Design review: a nanobody against a Ciona fatty acid-binding protein

The starting design was a 118-residue nanobody seated mainly on a helical stretch of the brain-like fatty acid-binding protein from Ciona. All structures and binding changes described here were computed, and none was checked by experiment.

Target sequence: MAAALNGVWKIKTSENFDEYMKALGVNFALRKLGNLAKPVLTIKIEGNEVFLKSVSTARNIETKCTIGVEWDEATPDGRKCKSIMTWDGSKLVQVQKWDGKQTTVTRYLKDGNLEMDLEIDDIKAHRVYEKSE

Starting nanobody: QVQLVESGGGLVQPGGSLRLSCVDSRSSSDYVARNWYRQAPGKERELVAALFTFGSTIYADSVKGRFTISRDNAKNTVYLQMRDLKPEDTAVYYCNLESRKPNAEQPWGQGTQVTVSS

Here is the predicted structure of the unmutated complex.
């Protein structure tokens, strides 16, 4: 189940991502760059160790964390978060907290694709990645 | 606050070229991008080009291949080289600095007029 998320995934669709970034406070040019980016995401999960790598023309981002262990995360959009990664069944749930705010990013498989739900307050965005191999 | 001064605008014939400059006299902020916007009469301000500190660029579709954004860090200056100008490029051009910091106020210049007319 955890190993099923492992792989190299390329962005296929993105819905409402601009409104999500706006709710995070991301300014206009950086949002435009984020909307145009075609990231390739590498996921490696071994036991409780999670490695995420996102590569795009915008930026290359790496995250390493341990399930259930809070870490200090500096996001590409300039937030300094207290973050935690957990399992909810087969879904990988990332919670980021900063300045009294919270966002949740949930990654899971559906029909062979990597699905990503991004939520802040009542704003919801959805991104789909397909296997790149 | 940061003060931005645009220059280089003017009247030019269709097919002509101009280079806009934007000088940032106080470069002490955590800015992620240097941007050019334009606003034509009766229209909303639109992003023309962005140059990010990590080297990426964005251009509006209407100017791709004709406009080039660049910078000279020693002079704290960002440039917009405009080639093959068209009447629809007529607008006031503004530069601004975009902060990485969420919800940060973004400094704007006062603008420089570009008029493309035969």
């Amino acid at each position: 189940m955890a190993a099923a998320l492992n792989g190299v995934w390329k962005i296929k669709t993105s819905e409402n991502f601009d409104e999500y970034m706006k709710a995070l406070g991301v300014n206009f040019a950086l949002r435009k760059l984020g909307n145009l980016a075609k990231p390739v995401l590498t996921i490696k999960i071994e036991g409780n160790e999670v490695f995420l790598k996102s590569v795009s023309t915008a930026r290359n981002i790496e995250t390493k964390c341990t399930i259930g262990v809070e870490w200090d995360e500096a996001t590409p959009d300039g937030r300094k978060c207290k973050s935690i990664m957990t399992w909810d069944g087969s879904k990988l749930v990332q919670v980021q907290k900063w300045d009294g705010k919270q966002t949740t990013v949930t990654r899971y498989l559906k029909d062979g694709n990597l699905e990503m739900d991004l939520e802040i307050d009542d704003i919801k965005a959805h991104r789909v990645y397909e296997k790149s191999e | 606050q940061v003060q931005l001064v645009e220059s280089g605008g003017g009247l030019v014939q269709p097919g002509g070229s101009l280079r806009l400059s934007c000088v940032d006299s106080r470069s002490s902020s955590d800015y992620v991008a240097r941007n050019w916007y334009r606003q034509a009469p009766g229209k909303e301000r639109e992003l023309v080009a962005a140059l990010f500190t990590f080297g990426s660029t964005i251009y509006a579709d209407s100017v791709k291949g004709r406009f080039t954004i660049s910078r000279d860090n020693a002079k704290n200056t960002v440039y917009l080289q405009m080639r093959d100008l068209k009447p629809e490029d007529t607008a006031v051009y503004y530069c601004n600095l975009e902060s990485r910091k969420p919800n940060a106020e973004q400094p704007w210049g006062q603008g420089t007029q570009v008029t493309v007319s035969s």

Residues are numbered sequentially along each chain, not by an antibody scheme. The binder's framework residues Tyr37 and Leu47 lay against the target's Phe28. In CDR2, Phe52, Phe54 and Ile58 gathered around the target's Leu33. CDR3 ran past the target's Gly25 and Asn27, with the binder's Glu98 hydrogen-bonded to the helix backbone.

Mutant 1. p.Ile58Val shortened a CDR2 side chain that rested on the target's Lys32 and Leu33. Carrying it, the binder was predicted to be much weaker than the starting design. No reliable pose emerged. Valine has one carbon fewer and may have fallen short of the helix.

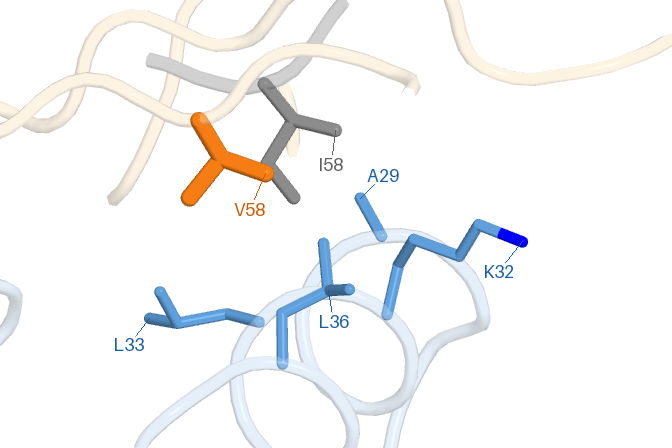
p.Ile58Val near target Ala29, Lys32, Leu33 and Leu36, with the old side chain gray, the new one orange and target residues blue. These views use one predicted model apiece and draw its polar contacts as dashes; some don't hold up in repeat predictions, and the text doesn't count them.

Mutant 2. p.Phe52Asn + p.Pro102Gln replaced a CDR2 ring lying on the target's Ala29, Leu30 and Leu33, and a CDR3 proline touching its Gly25. The pair was likely very detrimental to binding relative to the start. The binder could not be placed with confidence. Lost hydrophobic cover or a looser loop could each have been responsible.

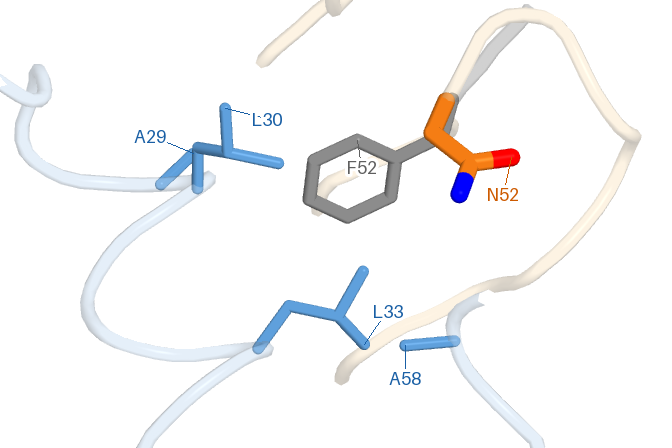
p.Phe52Asn, overlaid on the earlier pose, with target Ala29, Leu30, Leu33 and Ala58.

Mutant 3. p.Val32Trp enlarged a CDR1 residue that had no consistent contact with the target. The prediction came out better than the start, and this became the best design so far. The tryptophan brushed the target's Leu30 and its Pro76, Asp77 and Gly78 loop, probably spanning a gap too wide for valine.

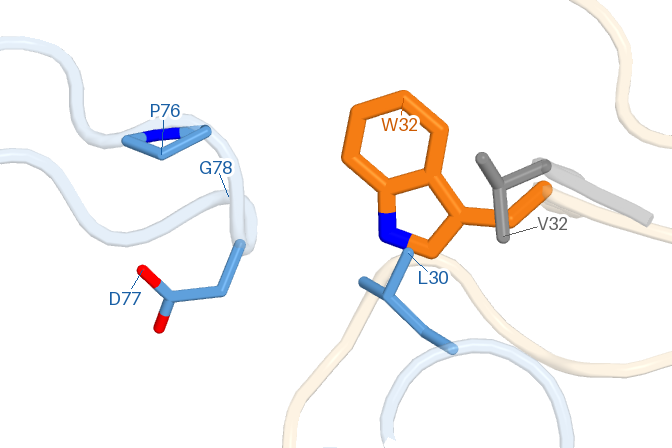
p.Val32Trp with target Leu30, Pro76, Asp77 and Gly78.

Mutant 4. p.Glu98Asn altered the CDR3 residue that touched the target's Asn27 and Ala29 and hydrogen-bonded to the backbone of Ala29 and Leu30. In the model, this looked like a long step backward from the best design so far, with no dependable pose. Backbone NH groups at the start of a helix suit a carboxylate, and the shorter, neutral asparagine presumably could not substitute.

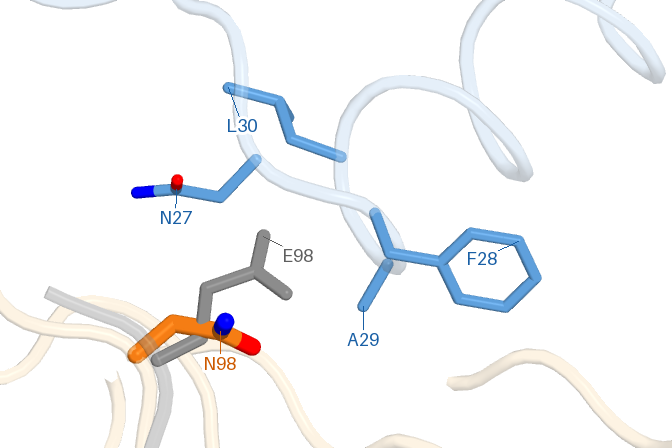
p.Glu98Asn, overlaid on the earlier pose, with target Asn27, Phe28, Ala29 and Leu30.

Mutant 5. p.Ala50Val + p.Phe54Tyr changed two CDR2 residues: the alanine grazed the target's Ala29, and the phenylalanine lay against its Leu33 and Arg59. With both, the binder was probably far weaker than the best design so far. Its placement became uncertain. Valine may have crowded the helix, or the new hydroxyl may have lacked a partner.

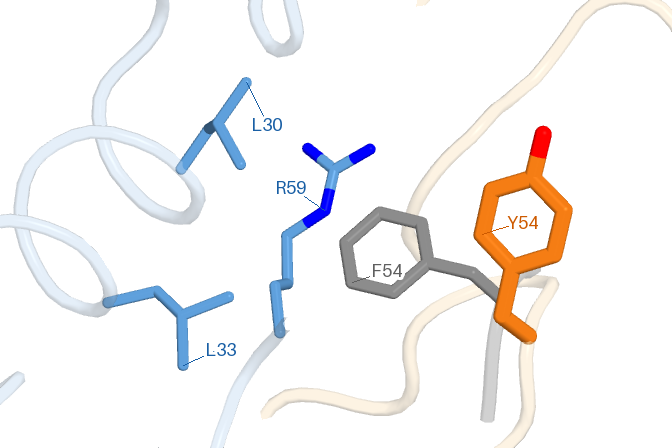
p.Phe54Tyr, overlaid on the earlier pose, with target Leu30, Leu33 and Arg59.

Mutant 6. p.Ile58Thr put a small polar residue where isoleucine met the target's Lys32 and Leu33. It was expected to harm binding severely relative to the best design so far, and yielded no trustworthy pose. Like valine, threonine is short and branched near the backbone, suggesting that this position needed more nonpolar reach.

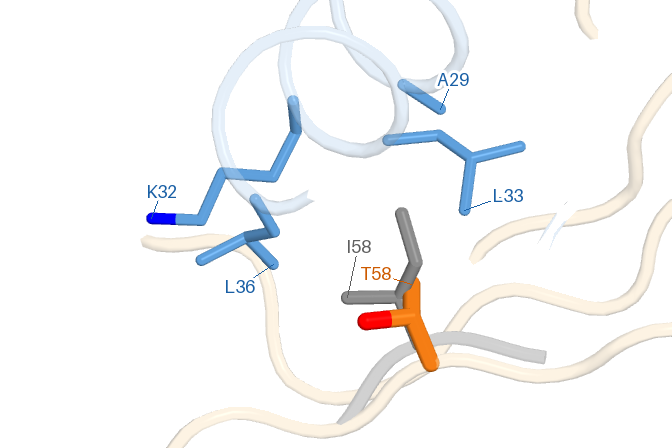
p.Ile58Thr, overlaid on the earlier pose, with target Ala29, Lys32, Leu33 and Leu36.

Mutant 7. p.Trp32Tyr + p.Phe52Val shrank both the ring skimming the target's Leu30 and Pro76 to Gly78 loop and the ring covering its Ala29, Leu30 and Leu33. Against the best design so far, the computed result was far worse. No convincing complex formed. Reduced coverage of Leu30 from both sides was plausible, but the two effects could not be separated.

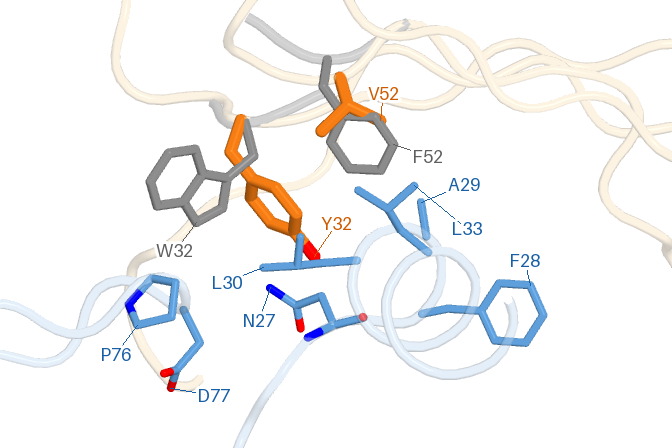
p.Trp32Tyr + p.Phe52Val, overlaid on the earlier pose, with target residues including Ala29, Leu30, Leu33, Pro76 and Asp77.

Mutant 8. p.Phe52Leu exchanged the ring on the target's Ala29, Leu30 and Leu33 for an aliphatic side chain. The modelled mutant looked like a major setback from the best design so far and had no settled pose. Since this mutation stood alone, hydrophobicity by itself appeared insufficient, and the broad, flat ring probably mattered.

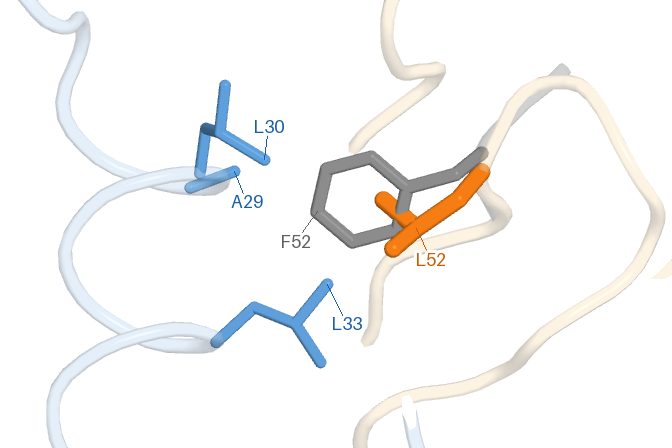
p.Phe52Leu, overlaid on the earlier pose, with target Ala29, Leu30 and Leu33.

Mutant 9. p.Phe54Ile + p.Asn103Gly removed the ring beside the target's Leu33 and Arg59, and the side chain of a CDR3 residue whose backbone hydrogen-bonded to the target's Gly25. This binder was predicted to be much weaker than the best design so far. It could not be positioned reliably. Poorer packing, a more flexible CDR3 or both may have contributed.

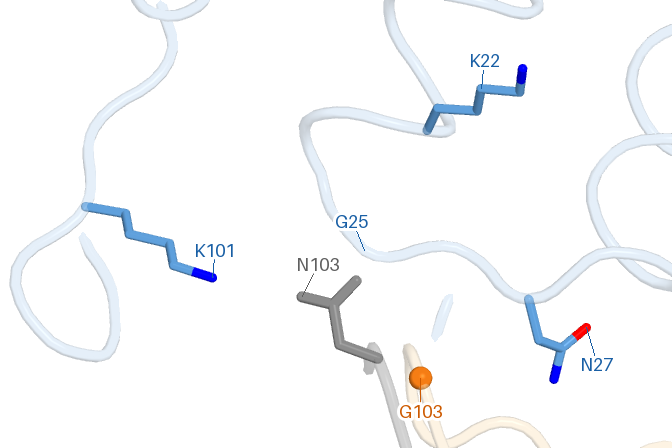
p.Asn103Gly with target Lys22, Gly25, Asn27 and Lys101.

Mutant 10. p.Asn103Phe + p.Gln106Asn changed the CDR3 residue paired with the target's Gly25 and another that by then only grazed its Asn27. The combination was likely beneficial for binding and became the best design so far. Phe103 kept the backbone bond and added contact with the target's Leu24, while Asn106 hydrogen-bonded to Asn27. Elsewhere, the binder's Trp32 settled onto the target's Gly78, and the binder's Lys101 lost its backbone bond to Asn27. Either mutation could have supplied the gain.

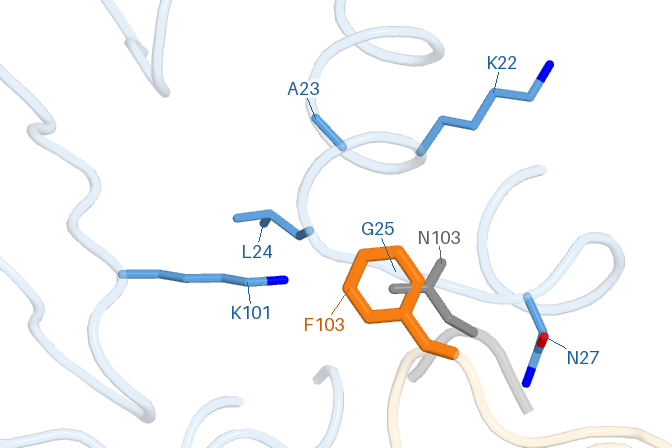
p.Asn103Phe with target residues including Lys22, Leu24, Gly25 and Asn27.

Mutant 11. p.Ser56Tyr + p.Pro102Thr replaced a CDR2 serine that touched the target's Leu33 and hydrogen-bonded to its Ala58 backbone, and the proline against its Gly25 and Gly78. The prediction fell far below the best design so far, without a credible pose. Tyrosine may have been too bulky, or CDR3 may have needed proline's rigidity.

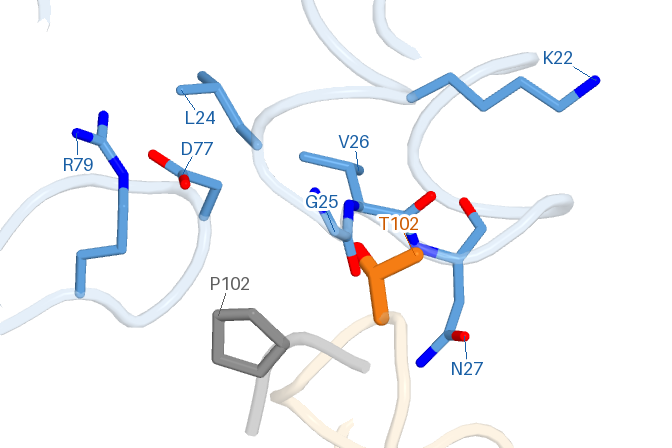
p.Pro102Thr, overlaid on the earlier pose, with target residues including Gly25, Asn27, Asp77 and Arg79.

Mutant 12. p.Phe103Gly + p.Asn106Ser trimmed the binder's contacts with the target's Leu24 and Gly25 and with its Asn27, respectively. Computationally, this looked like a step back from the best design so far. Gly103 retained the backbone bond but lost the packing, Ser106 made no lasting contact, and the binder's Ser56 left the target's Leu33. The side chains thus seemed to add something beyond backbone pairing.

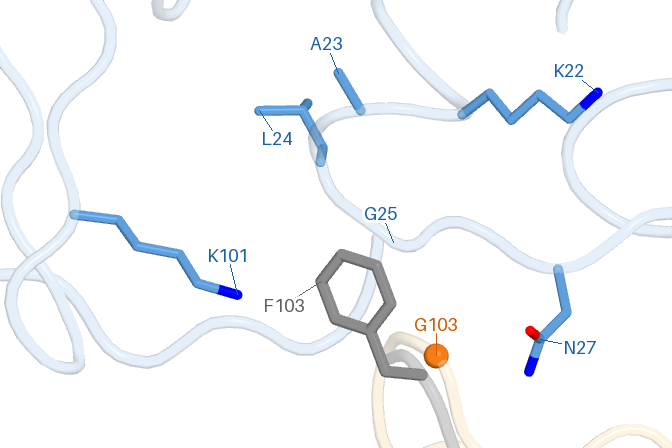
p.Phe103Gly with target residues including Lys22, Leu24, Gly25 and Asn27.

Mutant 13. p.Phe103Ser changed only the residue lying on the target's Leu24 and Gly25. Carrying it, the binder was probably far weaker than the best design so far. No pose was well supported. This pointed to a real contribution from the ring, although the contacts did not explain why serine fared worse than the glycine double mutant.

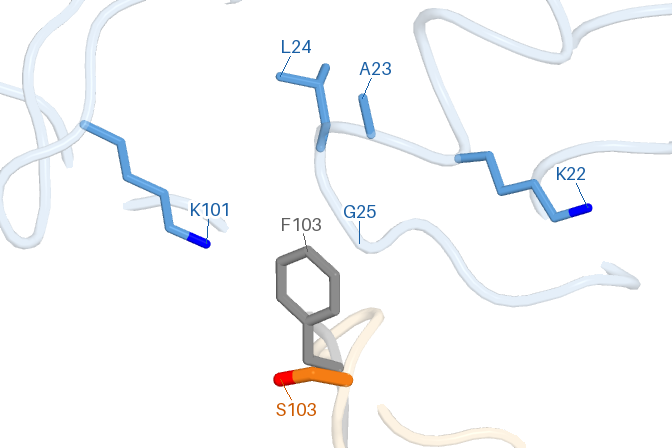
p.Phe103Ser, overlaid on the earlier pose, with target residues including Lys22, Leu24 and Gly25.

Mutant 14. p.Trp32Val restored the original residue where tryptophan now leaned on the target's Leu30, Pro76, Asp77 and Gly78. It was likely detrimental to binding relative to the best design so far. Valine reached only Leu30. The binder's Arg100 also came near the target's like-charged Arg59, and the binder's Glu98 lost a bond to the target's Phe28 backbone. The indole probably steadied the pose by bridging helix and loop.

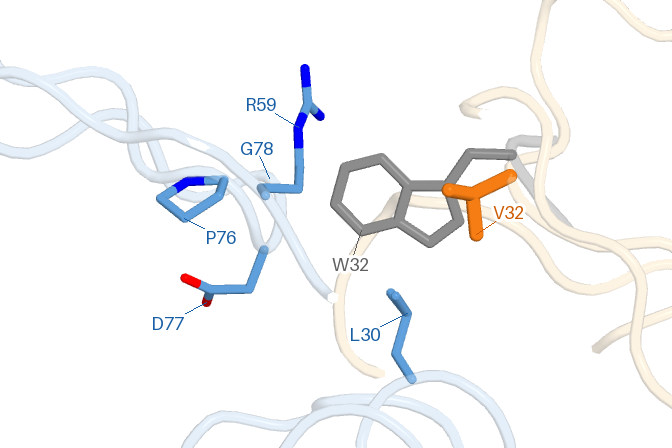
p.Trp32Val with target Leu30, Arg59, Pro76, Asp77 and Gly78.

Mutant 15. p.Phe54Leu + p.Phe103Met replaced the rings against the target's Leu33 and Arg59 and against its Leu24 and Gly25. The computed outcome was far worse than the best design so far, and the docking was uncertain. Flexible hydrophobic chains may have fitted less well than flat rings at one or both sites.

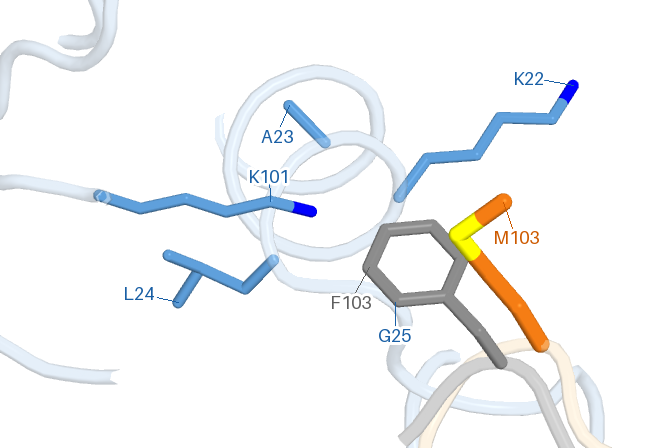
p.Phe103Met, overlaid on the earlier pose, with target residues including Lys22, Leu24 and Gly25.

Mutant 16. p.Glu98Leu removed the carboxylate then bonded to the backbone of the target's Phe28, Ala29 and Leu30. In the prediction, it looked like a large step backward from the best design so far. Leu98 touched Ala29 and Leu30 without hydrogen bonds, and the pose shifted. The binder's Trp32 left the target's Pro76 to Gly78 loop for Arg59, and the binder's Tyr37 bonded to the Ala29 backbone. Together with the asparagine result, this suggested that glutamate anchored the orientation.

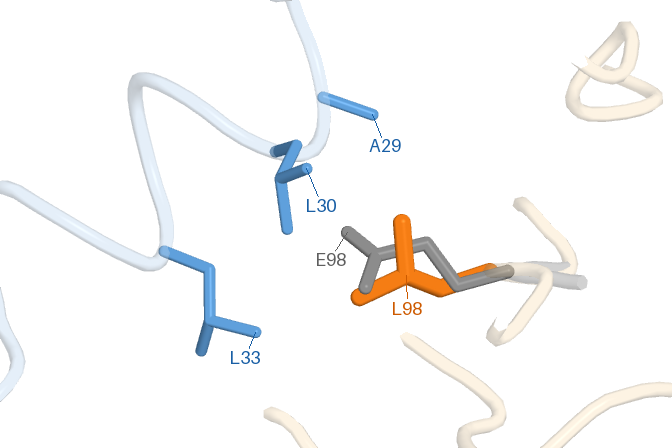
p.Glu98Leu, with the old binder overlaid on the new pose, beside target Ala29, Leu30 and Leu33.

Mutant 17. p.Ile58Leu + p.Ser99Lys reshaped the side chain on the target's Lys32 and Leu33 and lengthened a CDR3 residue that grazed its Asn27. With these, the binder was predicted to be stronger, and it became the best design so far. Both positions kept the same partners. The binder's Phe54 gained the target's Leu30, while the binder's Ser56 lost Leu33. Leucine, unlike valine or threonine, preserves nonpolar reach and may have let CDR2 settle better, but its effect was not isolated from the lysine's.

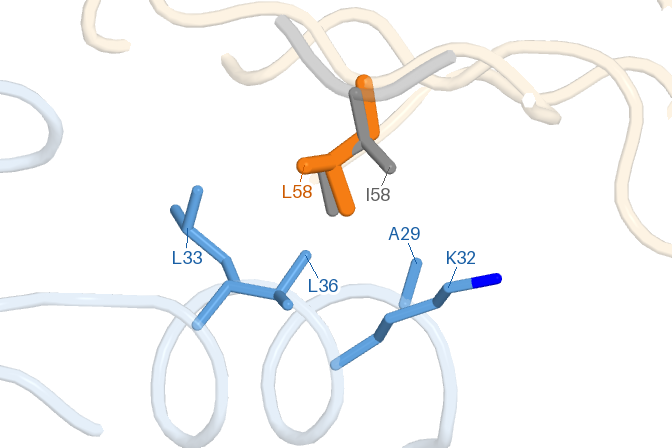
p.Ile58Leu with target Ala29, Lys32, Leu33 and Leu36.

Mutant 18. p.Ser56Thr added a methyl group to the serine hydrogen-bonded to the target's Ala58 backbone. It was likely neutral for binding, so the best design so far was kept. Threonine touched the target's Leu33 but lost the hydrogen bond, apparently an even trade.

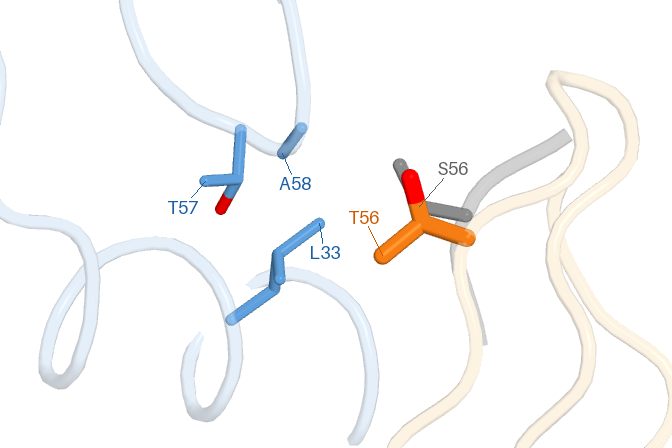
p.Ser56Thr with target Leu33, Thr57 and Ala58.

The best design overall was mutant 17, carrying p.Val32Trp + p.Ile58Leu + p.Ser99Lys + p.Asn103Phe + p.Gln106Asn. It was predicted to bind far better than the start, although confidence in its interface was only moderate.

Final nanobody: QVQLVESGGGLVQPGGSLRLSCVDSRSSSDYWARNWYRQAPGKERELVAALFTFGSTLYADSVKGRFTISRDNAKNTVYLQMRDLKPEDTAVYYCNLEKRKPFAENPWGQGTQVTVSS

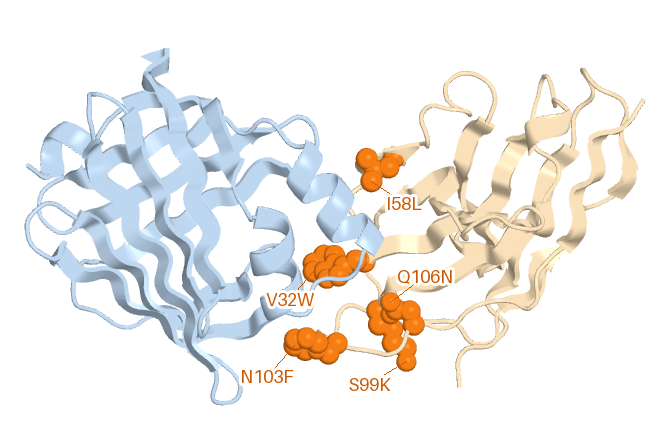
The final complex, with the target pale blue, the binder pale orange and side chains that differ from the start as orange spheres.

The predictions favored a binder that capped the target's helix and covered its nonpolar face. That meant glutamate at binder position 98 for the Phe28 to Leu30 backbone, phenylalanine at 52 over Ala29, Leu30 and Leu33, and leucine or isoleucine at 58 against Lys32 and Leu33. At the edges, they favored tryptophan at 32 reaching the target's Asp77 and Gly78, and phenylalanine at 103 on its Leu24 and Gly25. Position 56 accepted serine or threonine.

The case for the binder's Phe54, Pro102, Asn106 and Lys99 rested only on paired mutations, and its Tyr37 and Leu47, on the target's Phe28, were never varied. The predictions argued against losing the carboxylate at 98, shortening 58, or giving up the rings at 32, 52 and 103, even for leucine at 52.